The starting design is a 72-residue minibinder that lays its first and third helices against a bacterial transcription factor zinc-finger domain-containing protein.

Target: MCMSNEVVCGCGKESVSFHYGDSILPEEIIMAVYCPECSGVDFNPLTMIKDNDWVIEYDLDVARMFTNQLKVKKEDITPDFIFDSGFATWHGYTPNDLKAAAKEKTVLLELAKLDKRKYLSEIKNWTESRLKRLSEEGWRKAKNVLAAA

Starting design: NIYSDEEARKKLDELIDKLFYLVYLKENGFKIDEEAIKAMEEARSIKKRTKNIRLRRKFKILYDALKDLISQ

The two are predicted to dock like this:
């Protein structure tokens, strides 16, 4: 289904949601995604980024067509740039972050019905501890956010 | 006449380089509208002569990128 924000992993087992910062890069920027179980993929750092055993393959031709909006030189349009600048990266901190975050918040959503002040406190604590945990697990976006703080 | 994938790929690379050049000229105060329009027409022409669906899509994206360059 080419109509969603989701890209299916090369093995077909998982779909991944992407965020396209400032709406500069189109969905065509994502050539492929490979989950940790997709063994045998030859990693090419010129077109790919690796994040906690997940691999994104970008279509750099597409990225280069947006040089005017990206405001960088051709040689600086790299997988690291695209990912770290947020122009095409995970929707959230991890490949399945929307689903994972929703699952973890289930208990907090029930608390919201009973005690709004405690809910706000607990959601803040959950958010901060989640960011720290994801950084410790090695997720690149979480590490980048903490480093910038 | 229909381009092979290799011929279409080469034409795409040439047009991408032209886009970078036009962006450079625009940043330095030169008028680029006429050259950008020529590049747009070239992208459209090559796309019509290209069978590979992914390459055709890239020529479309390139056409739109050149159009946006003029609109600014």
């Amino acid at each position: 289904m080419c109509m969603s924000n989701e890209v299916v992993c090369g093995c077909g087992k998982e779909s991944v949601s992407f965020h396209y910062g400032d709406s500069i890069l189109p969905e065509e920027i994502i050539m492929a995604v490979y989950c940790p179980e997709c063994s045998g993929v030859d990693f090419n750092p010129l077109t790919m980024i690796k994040d906690n055993d997940w691999v994104i393959e970008y279509d750099l031709d597409v990225a280069r067509m947006f040089t005017n909006q990206l405001k960088v030189k051709k040689e600086d349009i790299t997988p690291d740039f695209i990912f770290d600048s947020g122009f095409a990266t995970w929707h959230g901190y991890t490949p399945n972050d929307l689903k994972a975050a929703a699952k973890e918040k289930t208990v907090l959503l029930e608390l919201a019905k009973l005690d709004k002040r405690k809910y706000l406190s607990e959601i803040k604590n959950w958010t901060e501890s989640r960011l720290k945990r994801l950084s410790e697990e090695g997720w690149r976006k979480a590490k980048n956010v903490l480093a910038a703080a | 006449n229909i381009y092979s994938d290799e011929e279409a790929r080469k034409k795409l690379d040439e047009l991408i380089d032209k886009l970078f050049y036009l962006v450079y000229l625009k940043e330095n105060g030169f008028k680029i509208d006429e050259e950008a329009i020529k590049a747009m027409e070239e992208a459209r022409s090559i796309k019509k002569r290209t069978k590979n669906i992914r390459l055709r899509r890239k020529f479309k994206i390139l056409y739109d990128a050149l159009k946006d360059l003029i609109s600014q």

Binder I16, L19, I61, L62 and A65 gather around M65, on a target helix, while F20 and V23 reach the loop that follows it. Binder R9, R54 and K58 form salt bridges in an acidic patch made by target D59 and D61, and binder D17 pairs with target K74. All structures and binding changes here come from computational prediction, not from experiment. Each step modifies the best design so far, called the reference.

The first step combines R9Q, F20W, V23A and A65Q. Binder R9 pairs with target D61, F20 touches target R64, T67, K74 and I77, V23 meets target N68, and A65 meets target M65. The variant comes out ahead in the prediction and becomes the reference. Q9 hydrogen-bonds to target D61, A23 only grazes target N68, and Q65 reaches target F66 as well as M65. W20 lies against target T67, K73 and K74 and hydrogen-bonds to the backbone of target R64, which phenylalanine's ring cannot do. That bond may help, but no change can be credited individually.

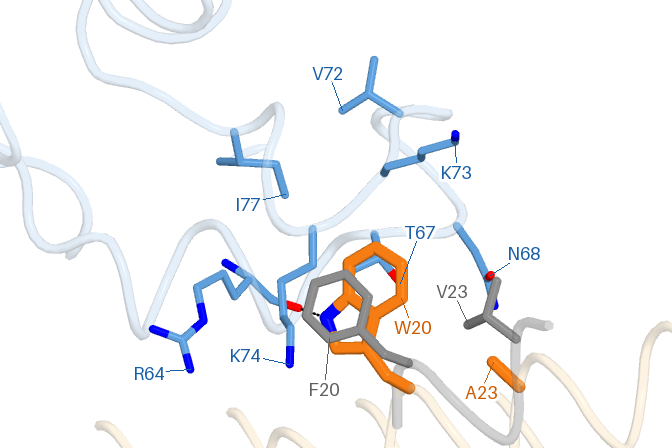
F20W and V23A near target R64, T67, N68, K73 and K74, with old side chains gray, new ones orange and target residues blue. Each close-up shows one of several predicted models, with close polar atoms joined by dashes; some don't hold up in repeat predictions, and the text doesn't count them.

Next, K58G removes a lysine that forms salt bridges with target D59 and D61 and packs against target V62 and M65. Predicted affinity decreases. The binder adopts a different pose, with G58 just brushing target M65 and F66, suggesting that the lysine helps fix its orientation.

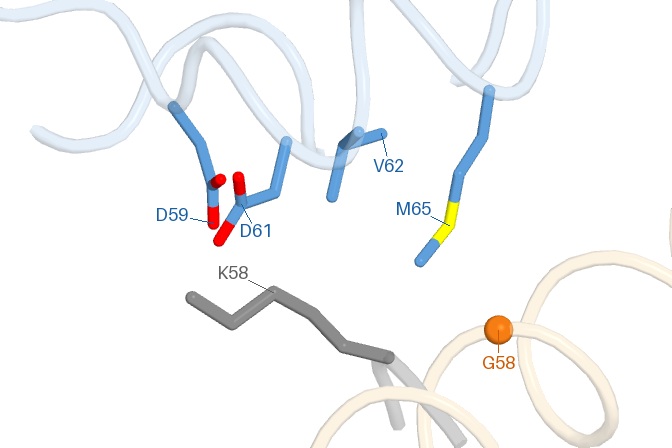
K58G with target D59, D61, V62 and M65.

K58I replaces the same salt-bridging lysine with a branched hydrocarbon. This is predicted to impair binding severely. I58 touches only target V62, and binder Q65 loses target M65. Hydrophobic bulk apparently cannot stand in for a positive charge beside the aspartates.

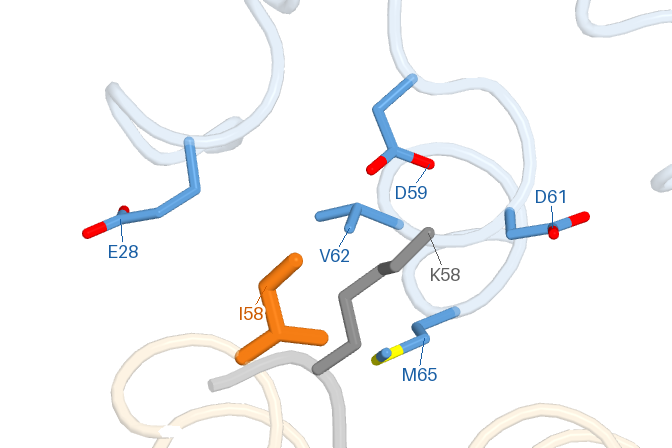
K58I with target E28, D59, D61, V62 and M65.

W20D, R54H, K58M and Q65L are then tried together. Binder W20 holds the target R64 backbone, K58 the two aspartates, and Q65 target M65 and F66; R54 pairs with target D59, touches target M31 and hydrogen-bonds to the backbone of target E28 and I30. The variant falls far behind in the prediction. No reliable pose emerges, plausibly because the large ring and both charges facing the acidic patch disappear at once.

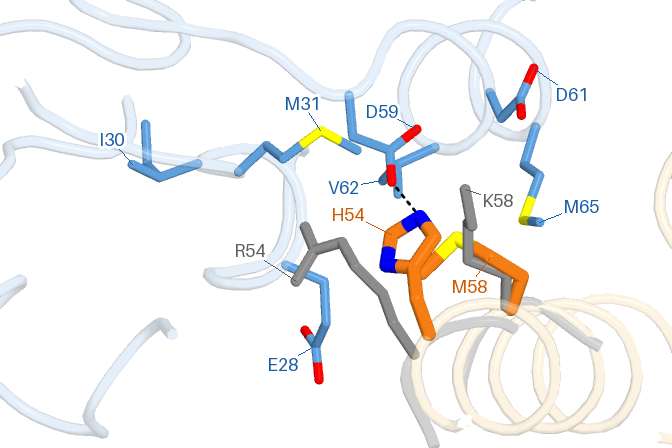
K58M and R54H with target E28, I30, M31, D59 and D61.

Another step combines Q9N, W20D, A23H and Q65W, at binder residues that contact target D61, the R64 backbone and nearby loop, N68, and M65 and F66, respectively. Predicted affinity drops sharply. H23 hydrogen-bonds to target N68 and W65 to the target M65 backbone, but N9 scarcely reaches target D61 and D20 scarcely reaches target T67. Losing the tryptophan at 20 may outweigh the new bonds, although its effect is not isolated.

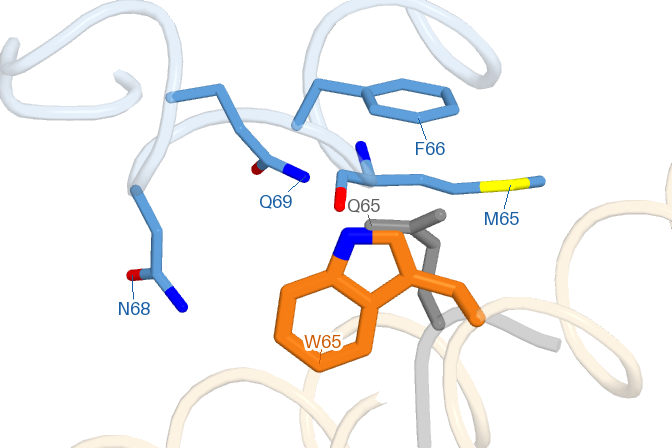
Q65W with target M65, F66, N68 and Q69.

I61N puts a small amide in place of an isoleucine that rests on target E28, M65 and F66. The change is predicted to be strongly deleterious. N61 retains only target M65, and binder R54 loses its bonds to target E28 and D59. The site probably needs a nonpolar side chain, whose packing may also steady the neighbouring arginine.

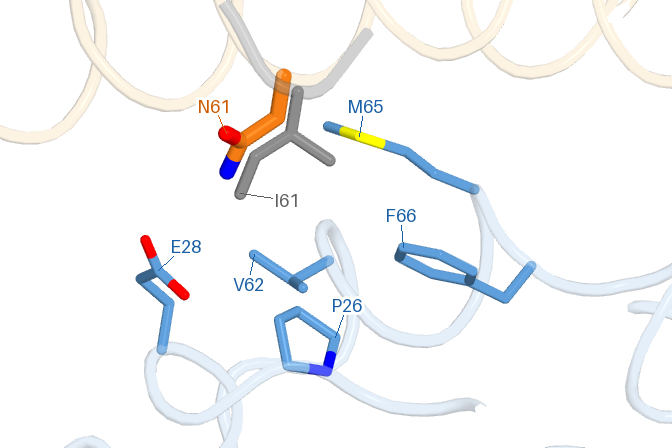
I61N with target E28, V62, M65 and F66.

L12F enlarges a leucine that has touched target D61 since the first step. It is predicted to diminish binding. F12 reaches target M65 as well, but binder Q65 loses that methionine, so the ring may disturb existing packing more than it adds to it.

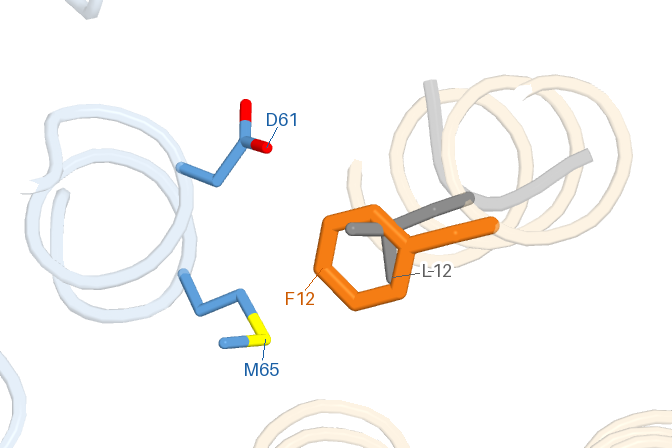
L12F with target D61 and M65.

I16W introduces a bulky ring where isoleucine fits against target D61, R64 and M65. Predicted affinity decreases steeply. The complex has no dependable pose, and a likely explanation is that tryptophan is too large to sit between the binder and target helices.

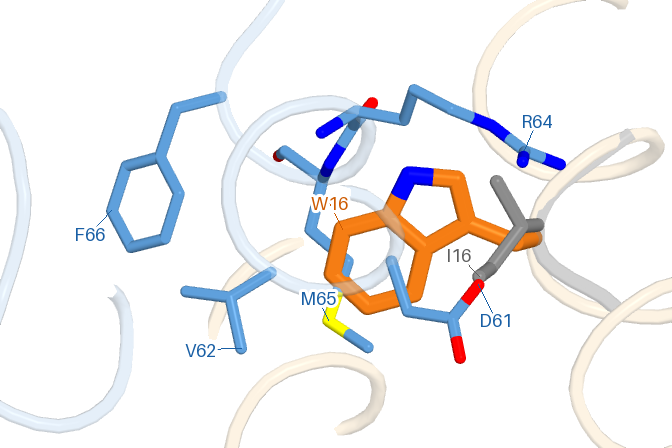
I16W, laid onto the reference pose, with target D61, V62, R64, M65 and F66.

K58F exchanges the lysine spanning target D59, D61, V62 and M65 for an aromatic residue. The variant comes out far behind in the prediction. F58 packs against target D61, V62 and M65 but cannot form salt bridges; binder R54 picks up target D61 while losing target E28 and M31. As with isoleucine, packing seems not to replace charge. The contacts do not explain why both fare worse than glycine.

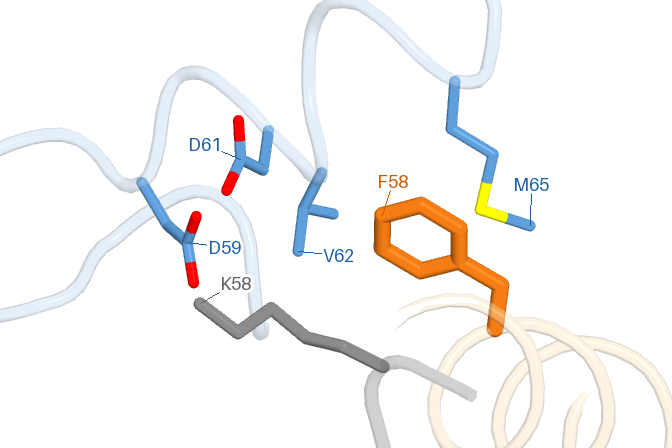
K58F with target D59, D61, V62 and M65.

Q65T shortens the glutamine lying on target M65 and F66. The change is predicted to be neutral and is not retained. T65 only skims target M65 and N68, while binder L19 and W20 gain target N68 and W20 gains target I77. Either the glutamine contributes little or these additions compensate.

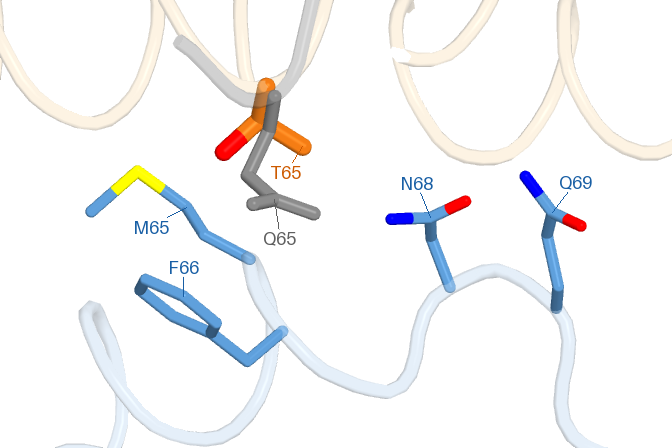
Q65T with target M65, F66, N68 and Q69.

Q9R, R57E, L62M and Q65F come as a set. Binder Q9 hydrogen-bonds to target D61, R57 grazes target E28, L62 touches target M65, and Q65 touches target M65 and F66. Together they are predicted to diminish binding greatly. R9 regains its salt bridge, E57 has no stable contact, M62 keeps target M65, and F65 trades target M65 for N68. Binder R54 loses the target E28 backbone and K58 loses target V62. Helix 3 may be seated less well, but no single cause can be assigned.

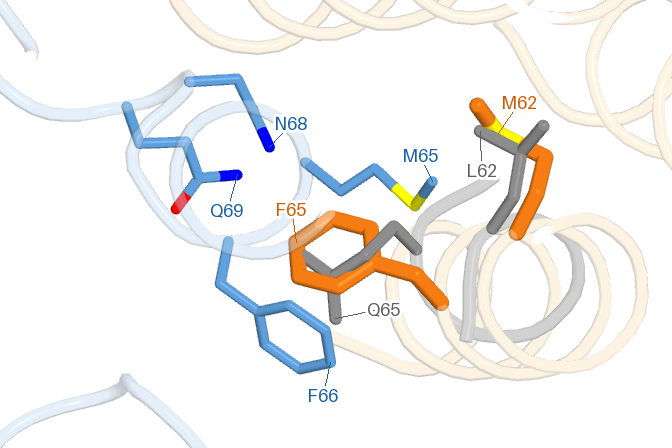
Q65F and L62M with target M65, F66, N68 and Q69.

I61M substitutes an unbranched side chain for the isoleucine on target E28, M65 and F66. This is predicted to improve binding, and the variant becomes the reference. M61 keeps those partners and adds target V62; binder L19 and W20 gain target N68, and W20 gains target I77. Methionine's length and flexibility probably fill this largely hydrophobic site better than either isoleucine or the short, polar asparagine.

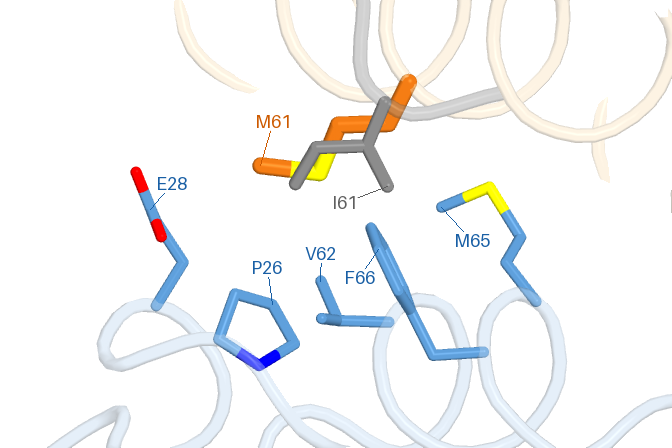
I61M with target E28, V62, M65 and F66.

R57E, now on its own, reverses the charge of a residue with no stable target contact in this reference. Predicted affinity is essentially unchanged, and the reference stands. E57 also stays clear of the target, which suggests that it was not the main liability in the earlier combination.

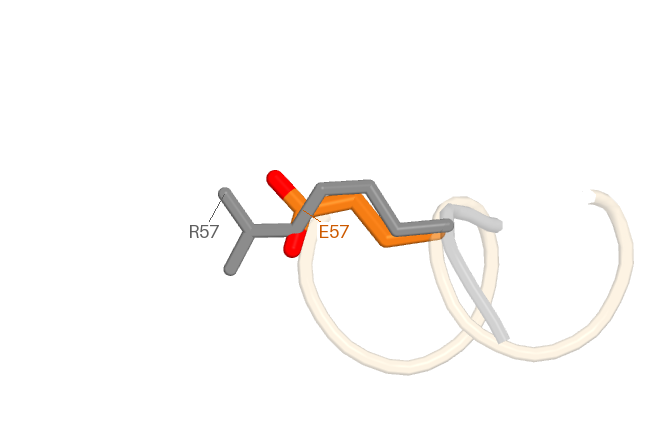
R57E, with no target residue close enough to be drawn.

R54H alone replaces the arginine that pairs with target D59, touches target M31 and hydrogen-bonds to the target E28 backbone. The change is predicted to be deleterious. H54 makes no lasting target contact, presumably because histidine is shorter and mostly uncharged at neutral pH.

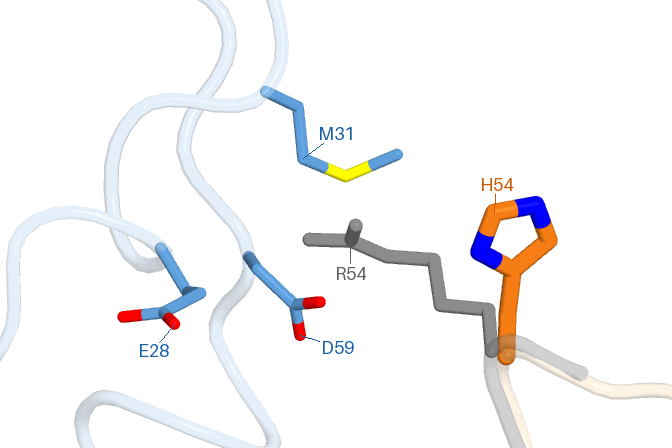
R54H with target E28, M31 and D59.

A23S, K58D, L62I and Q72L alter binder residues that respectively touch target N68, pair with target D59 and D61, pack against target M65, and hydrogen-bond to target Q69. The combination is predicted to impair binding heavily. No credible pose is found. Repulsion between binder D58 and the target aspartates is a reasonable suspect, though the other changes may contribute.

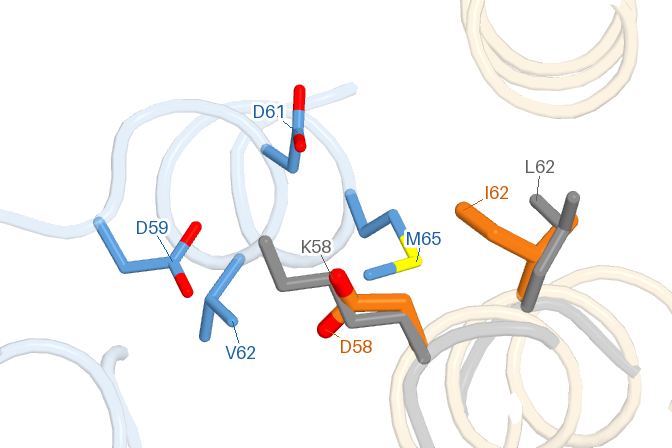
K58D and L62I, laid onto the reference pose, with target D59, D61, V62 and M65.

D17P, L19F, R54M and M61H are applied together. Binder D17 pairs with target K74, L19 touches target M65 and N68, R54 holds target E28, M31 and D59, and M61 sits among target E28, V62, M65 and F66. Predicted affinity falls markedly. The pose shifts: P17 has no stable contact, F19 keeps only target M65, M54 only target E28, and H61 turns to target P26 and E28. Binder W20 also loses its backbone hydrogen bond. Lost salt bridges, a helix-distorting proline and a vacated hydrophobic site could each play a part.

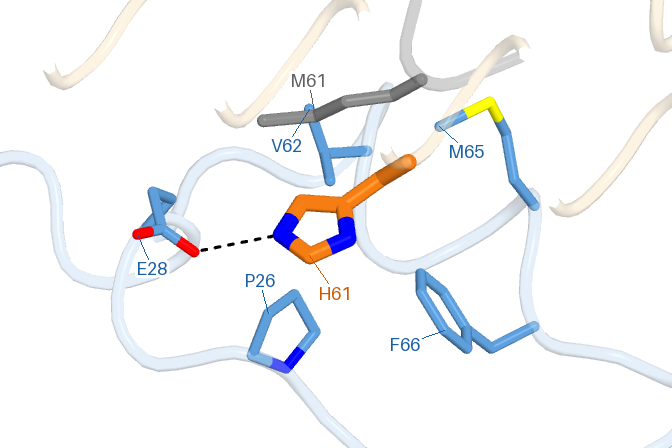
M61H with target P26, E28, V62, M65 and F66.

The best design overall carries R9Q, F20W, V23A, A65Q and I61M. It has a confidently modelled interface and comes out far ahead of the start in the prediction.

Final design: NIYSDEEAQKKLDELIDKLWYLAYLKENGFKIDEEAIKAMEEARSIKKRTKNIRLRRKFKMLYDQLKDLISQ

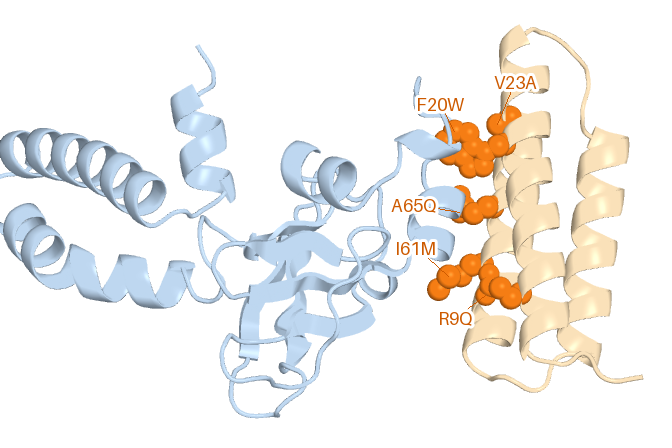
The final complex, with the target pale blue, the binder pale orange and side chains that differ from the start as orange spheres.

Against this target, the predictions favor close nonpolar packing around target M65, bordered by long, positively charged side chains facing target D59 and D61. Binder position 61 does best with methionine, which also reaches target V62 and F66, while I16, L19 and L62 complete the packing. Lysine at binder 58 and arginine at 54 serve the acidic patch. On the other side, binder W20 spans the target loop and bonds to the target R64 backbone, and binder D17 pairs with target K74, although neither is tested alone. Glutamate is tolerated at binder 57 and threonine at 65. The predictions disfavor larger aromatic residues at binder 12 and 16, a short polar residue at 61, and loss of the positive charge at 54 or 58, even when the replacement at 58 still packs against the target.